# Side-chain replacements at a minibinder interface with FliT

The target was the flagellar protein FliT from Sulfuricella, and the starting design was a helical minibinder of 74 residues. All structures were modeled, and every verdict on binding is a prediction from those models, not a measurement.

Target sequence: MSSAELIEQYDAIWRLTQKMLEAANQAEWDRLIELVQVRAALTDTLMKQENEDLWAREEQFRKGELIHKTLSADKEIKMLTEAWKGELQEILGSIGAEKKLLKAYETP

Starting binder sequence: SIKELIKRLRAIAALEEDPNVVFYLISSLREVAEDDGDDEGAEELEEIEKEYKEQRKNGKTDRRRLRRLLRIFR

The two are predicted to dock like this:
Amino acid sequence: MSSAELIEQYDAIWRLTQKMLEAANQAEWDRLIELVQVRAALTDTLMKQENEDLWAREEQFRKGELIHKTLSADKEIKMLTEAWKGELQEILGSIGAEKKLLKAYETP
Amino acid sequence: SIKELIKRLRAIAALEEDPNVVFYLISSLREVAEDDGDDEGAEELEEIEKEYKEQRKNGKTDRRRLRRLLRIFR
Repeated sequence: MSSAELIEQYDAIWRLTQKMLEAANQAEWDRLIELVQVRAALTDTLMKQENEDLWAREEQFRKGELIHKTLSADKEIKMLTEAWKGELQEILGSIGAEKKLLKAYETP
Repeated sequence: SIKELIKRLRAIAALEEDPNVVFYLISSLREVAEDDGDDEGAEELEEIEKEYKEQRKNGKTDRRRLRRLLRIFR
């Protein structure tokens, strides 16, 4: 695979990451999960193709830009994921606390 | 509802790097489904756990793969 084709793969990963962030912000869980699978497949393919540092200076710069943008968007997705985790843990904790309270009223 | 919480769990499982967090959430939500008599929810959570274990055996999570790729070529 040529360096130009590799750049297209990095660009595709960045665009997928942006779509993942959009889905995450809108709580579109099924779409997010589908996009995760697509990104994982592209990442695996790219990892198999990226062996050597054969890049021209301009291509190395473009690759760096795409990597930076992808990491920035992925960081935002991670922050949302941490929030969802916390919310789910709170919901599960509240259910447990409510059940303890109901048991207390059942055993006077 | 349990179905809404399961949707969130599936998204978390797709992105979370720590498998212990995912297993804890699956177990906790399955307990709630069982206590509520939601047999369909409990069965779905069993399937989610099985699928997640298989994904762990066959590969790494998406975010872990992404970071490995980007660390190599930064």

Binder helix 1 lay across FliT W29, V36, W84 and L88, while helix 2 followed FliT L88, L92, I95 and K99. Helix 4 set its leucines against FliT M47, I67 and L71, among others, with salt bridges to FliT R39, D44 and D74 nearby. Each candidate was built from the best design so far, the incumbent, and compared with it. Replacements always refer to the binder.

## Helix 1 and the surface around FliT V36

Once R10N/A14M/L25I was introduced, the predicted interaction was severely undermined. In helix 1, R10 had grazed FliT I33 and A14 had grazed I33 and V36, while L25 in helix 2 rested on FliT L88. The candidate could not be placed reliably on the target, so no contact could be blamed.

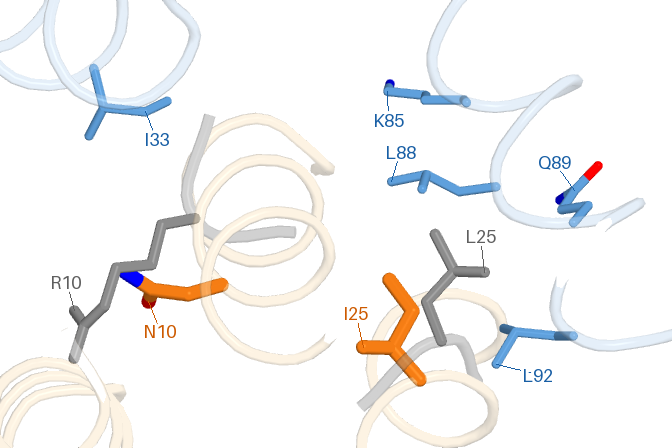
L25I and R10N near FliT I33, L88 and L92, with old side chains in gray, new ones in orange and target residues in blue. Here and below, any dashes link polar atoms that lie close in one sampled model; the discussion ignores those that don't recur across predictions.

In simulations of the complex, L15F/L66H was predicted to bind about as favorably as the incumbent. F15 kept the leucine's contacts with FliT L32 and V36 and extended to M20, I77 and T81. In helix 4, H66 exchanged packing against FliT T70 and D74 for a hydrogen bond to D74. The wider nonpolar contact brought no net gain in this pairing.

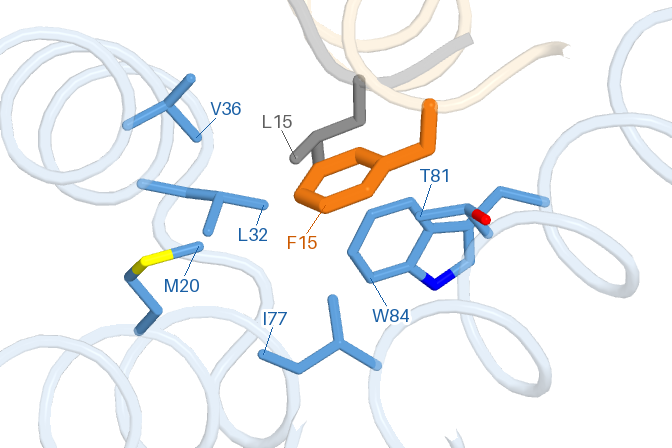
L15F among FliT M20, L32, V36, I77 and T81.

For L15F/R74Q, the prediction was improved binding. F15 filled the same hydrophobic pocket and now also made a backbone hydrogen bond to FliT K78, while binder K7 formed a salt bridge with FliT D30. Position 74, at the binder's terminus, had no lasting contact before or after. The aromatic ring was the more visible explanation, but its effect was not isolated. This candidate became the incumbent.

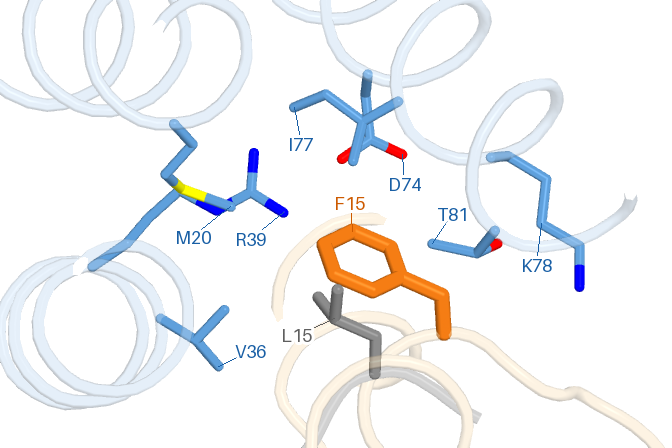
L15F with FliT M20, V36, I77, K78 and T81.

## Helix 4 and the interface margins

The next candidate, L5E/E16D/L66F, was predicted to be a looser binder. E5 put a charge on a nonpolar patch, keeping FliT L88 but losing I91. In the loop after helix 1, D16 added a salt bridge to FliT K78 alongside that to K85, and F66 added FliT T70 to its contacts. However, F15 lost FliT L32 and its backbone hydrogen bond, suggesting that helix 1 sat less well.

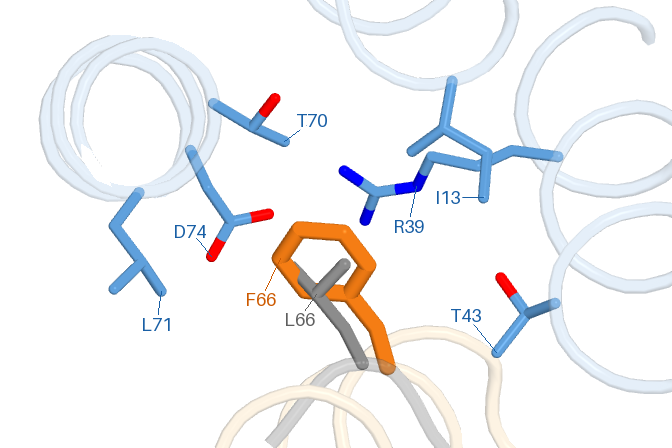
L66F beside FliT R39, T70 and D74.

With R8Q/L66H/F73N swapped in, the binder was expected to perform much like the incumbent. Q8 gave up the salt bridge to FliT E87 but stayed against W29 and W84, hydrogen bonding to the W84 backbone. H66 hydrogen bonded to FliT R39 and D74, and N73 to FliT K63, where F73 had no steady partner in the incumbent. These bonds may have offset the lost salt bridges, which included binder R63 to FliT D74.

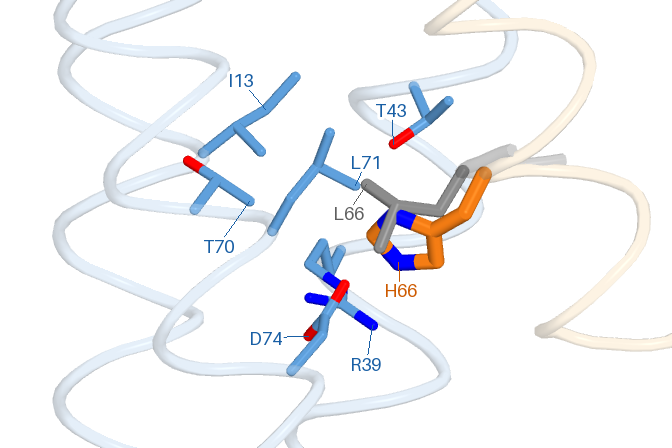
L66H near FliT R39, T43 and D74.

Once R8Q/L69F was made, the modeled interaction was essentially preserved. Q8 behaved as before. F69 retained the leucine's contacts with FliT T43, L46 and M47 and also reached Y10, so this patch appeared to accept a larger hydrophobic group without rewarding it.

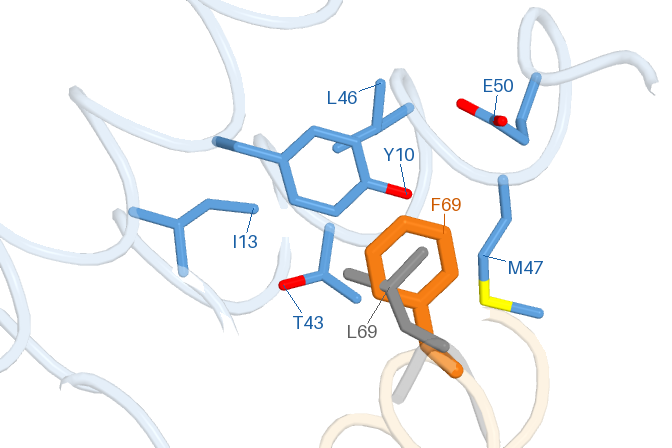
L69F facing FliT Y10, T43, L46 and M47.

In simulations, D36Y/K60N/L69M was computed to bind about as well as the incumbent. Y36 forfeited the aspartate's salt bridge to FliT K99 and only brushed I95, while loop position 60 remained without a stable partner. M69 gained FliT Y10 and lost L46. The bridge from position 36 thus seemed dispensable.

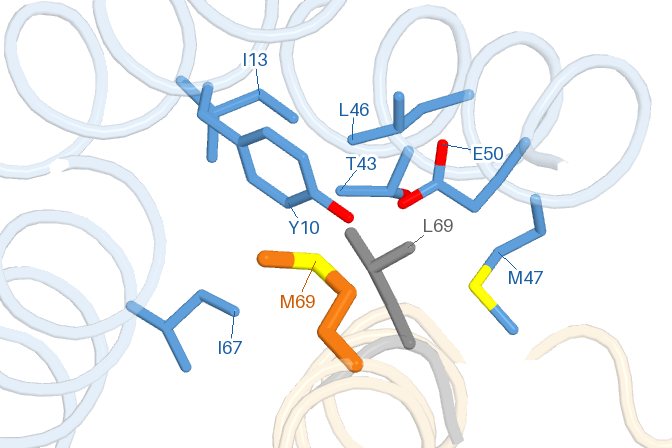
L69M with FliT Y10, T43, L46 and M47.

## Helix 1, its loop and helix 2

For K7R/A11S/E16D, the prediction was greatly weakened binding. R7 kept the salt bridge to FliT D30 but left W29. S11 touched FliT W29 and I33 as well as W84, placing a hydroxyl in largely nonpolar surroundings. The shorter D16 lost the bridge to FliT K85, and F15 lost its backbone hydrogen bond. Burying a polar group and loosening the loop could both have contributed.

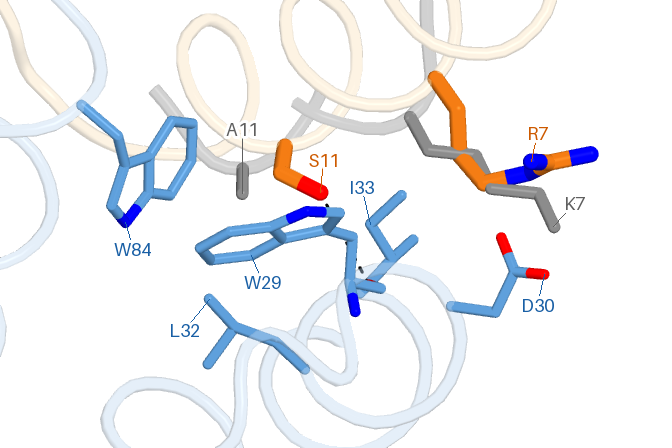
A11S and K7R near FliT W29, D30, I33 and W84.

The candidate E16D/D35P was computed to bind less tightly. D16 paired with FliT K78 and K85, yet binder A11, I12 and F15 lost FliT W84, L88 and L32, respectively. P35 removed a salt bridge to FliT K99 and introduced a residue that tends to disrupt helices. The extra charge pair at position 16 apparently could not compensate.

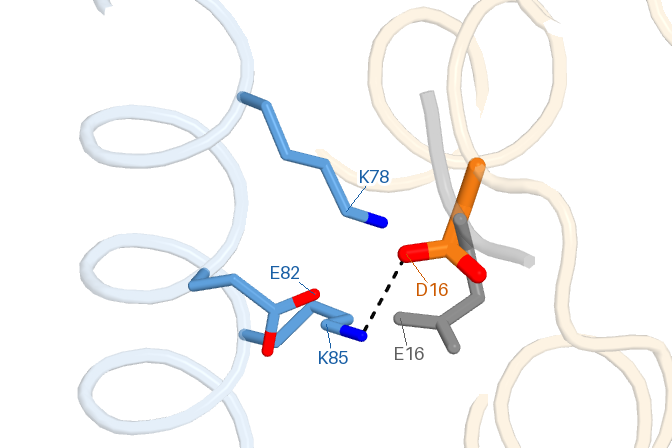
E16D among FliT K78, E82 and K85.

Swapping in A11L/E16L/L69F gave a far weaker predicted binder. L11 touched FliT W29, L32, I33 and W84, but binder R8 lost W29 and F15 lost its backbone hydrogen bond, consistent with crowding beneath helix 1. L16 removed the like-charge approach to FliT E82, along with the bridge to K85. F69, tolerated earlier, traded FliT T43 for E50.

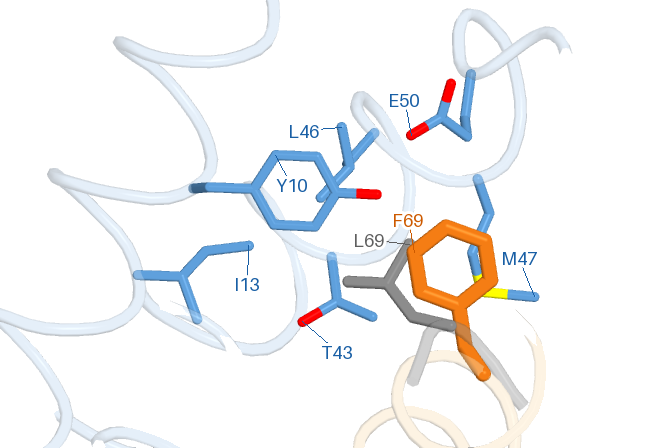
L69F near FliT T43, L46, M47 and E50.

Once R10T/V32S was made, the predicted interaction deteriorated. T10 touched FliT I33 just as the arginine had. In helix 2, S32 hydrogen bonded to FliT K99 but abandoned the valine's contact with I95. Exposed hydrogen bonds compete with water and may have been a poor substitute for nonpolar packing.

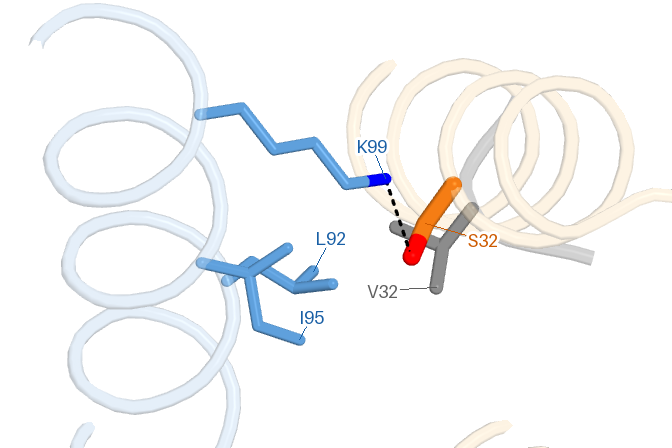
V32S with FliT L92, I95 and K99.

## Helix 4 and the surfaces around FliT M47 and I67

In simulations, K7R/R10K/R65N showed predicted binding comparable to that of the incumbent. R7 and K10 conserved both their positive charges and their contacts, with FliT W29 and D30 and with I33, respectively. N65 moved from FliT A40 and D44 to T43 and M47. The tolerance of K7R here suggested that A11S or E16D accounted for the earlier large loss.

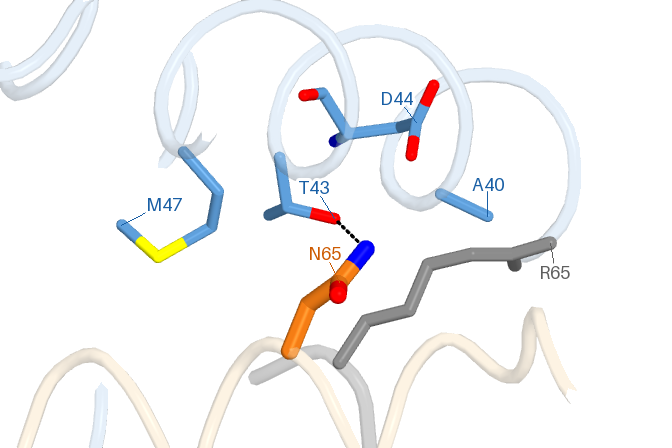
R65N near FliT A40, T43, D44 and M47.

For L9Y/L70F/F73M, predicted binding was weakened. Y9, like the leucine, only skimmed FliT L88. F70 added FliT T70 to the existing contacts with Y10, I67 and L71, and M73 found no stable partner. Binder D62 came close to the like-charged FliT D74, but that had also occurred in a neutral candidate. The contacts did not explain the loss.

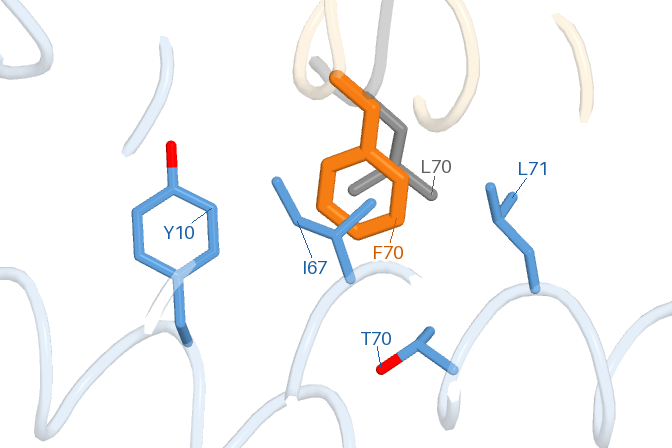
L70F among FliT Y10, I67, T70 and L71.

The candidate D35N/R68W/F73Y was predicted to be a tighter binder. Whereas R68 had touched only FliT M47, W68 spread across T43, L46, M47 and E50. Y73 engaged FliT G64, I67, H68 and L71 and hydrogen bonded to H68, a bond unavailable to the phenylalanine side chain. N35 still touched FliT K99, although the salt bridges to it were lost. Broad aromatic coverage plausibly outweighed this, but the contributions were not separated. This candidate became the incumbent.

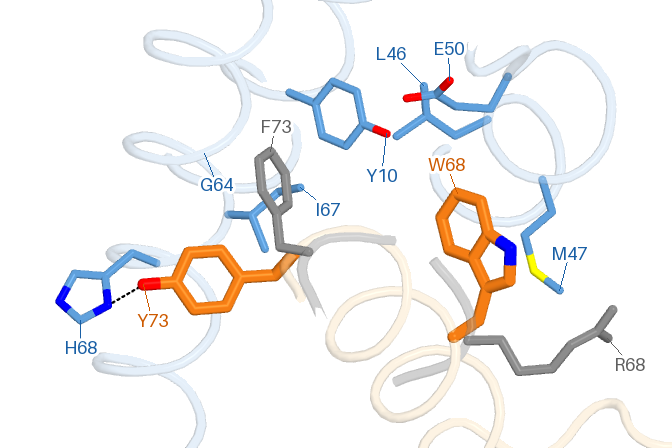
F73Y and R68W with FliT L46, M47, E50, G64, I67 and H68.

## The surfaces around FliT L88 and R39

With R8N/L25V swapped in, the binder was expected to be much weaker. N8 stayed against FliT W29 but lost the E87 salt bridge, without the backbone hydrogen bond that glutamine had supplied. V25 still touched FliT L88. Both replacements tried at position 25 were β-branched and both accompanied large losses, so leucine may better suit the helix or its packing.

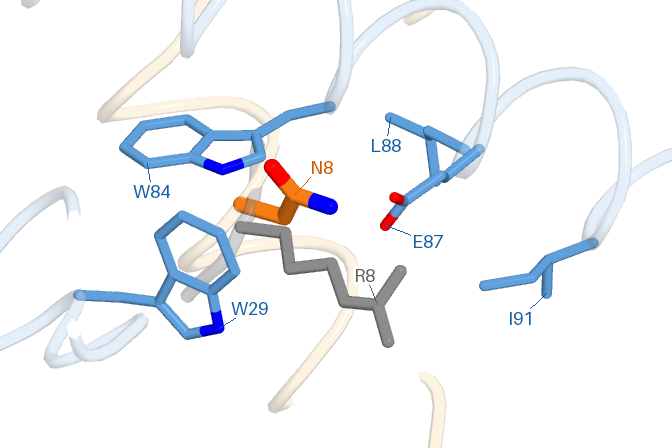
R8N near FliT W29, W84 and E87.

Once L5M/I12A/D62F was made, the modeled interaction was badly undermined. The binder shifted on the target. M5 lost FliT I91, and A12 merely grazed FliT T81 where isoleucine had engaged W84, K85 and L88. F62 spread over FliT I13, R39, T43, T70 and D74 but gave up the R39 salt bridge. Loss of a central hydrophobic anchor and new bulk in helix 4 could each have displaced the binder.

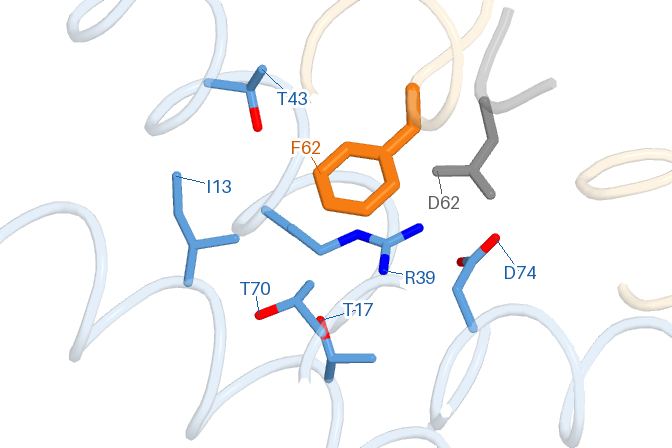
D62F near FliT I13, R39, T43, T70 and D74, with the old binder superposed on the new pose.

In simulations, L5F/R65F was predicted to bind less favorably than the incumbent. F5 kept the leucine's contacts with FliT L88 and I91. F65 lost FliT A40 and the D44 salt bridge, lying instead against I13, T43 and M47, while binder L69 lost FliT Y10 and T70. Since asparagine had been tolerated at position 65 in an earlier background, the ring's bulk may have mattered more than the missing charge.

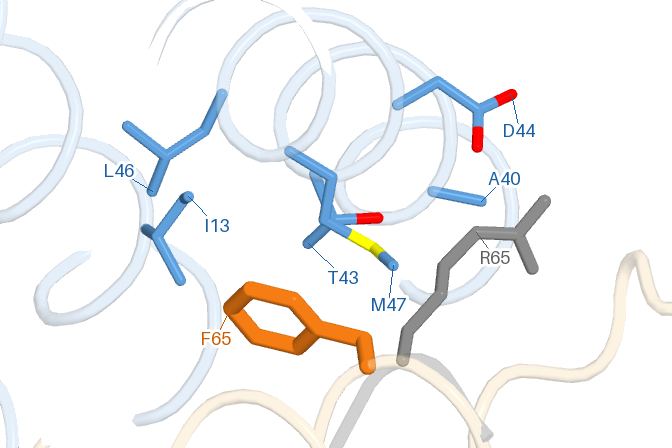
R65F among FliT I13, A40, T43, D44 and M47.

## The resulting interface

The best design carried L15F/D35N/R68W/F73Y/R74Q. Its interface was modeled with confidence, and its predicted binding was far better than that of the starting design.

Final binder sequence: SIKELIKRLRAIAAFEEDPNVVFYLISSLREVAENDGDDEGAEELEEIEKEYKEQRKNGKTDRRRLRWLLRIYQ

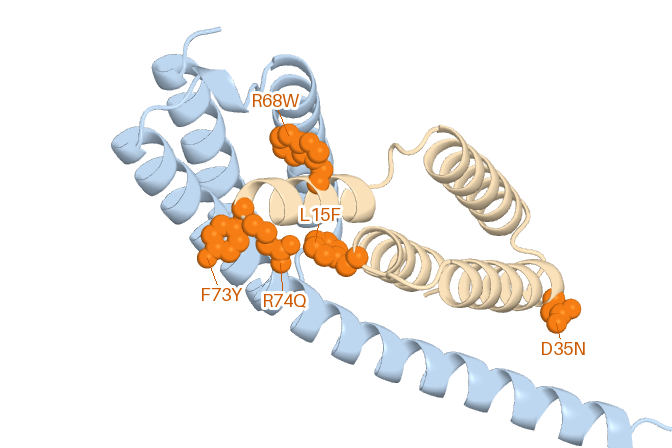
The final complex, with FliT in pale blue, the binder in pale orange and side chains that differ from the start as orange spheres.

The predictions favored aromatic side chains on particular FliT surfaces: F15 in the pocket formed by M20, L32, V36, I77 and T81, W68 over L46 and M47, and Y73 beside I67 with a hydrogen bond to H68. They also favored keeping the binder's aliphatic L5, I12, L25 and V32 along the FliT stretch from W84 to I95, a small nonpolar A11, and E16 paired with FliT K85. Binder D62, paired with FliT R39, also appeared worth retaining. Positions 7, 8, 66 and 69 accepted some alternatives, and salt bridges to FliT K99 seemed expendable.

The predictions disfavored candidates with polar groups at binder positions 5, 11 or 32, a truncated side chain at 12, β-branching at 25, proline at 35, or added bulk at 11, 62, 65 or 70. Because replacements were always made together, these preferences remain inferences. Additional contacts alone did not ensure better predicted binding, particularly when they came at the expense of the packing beneath helix 1.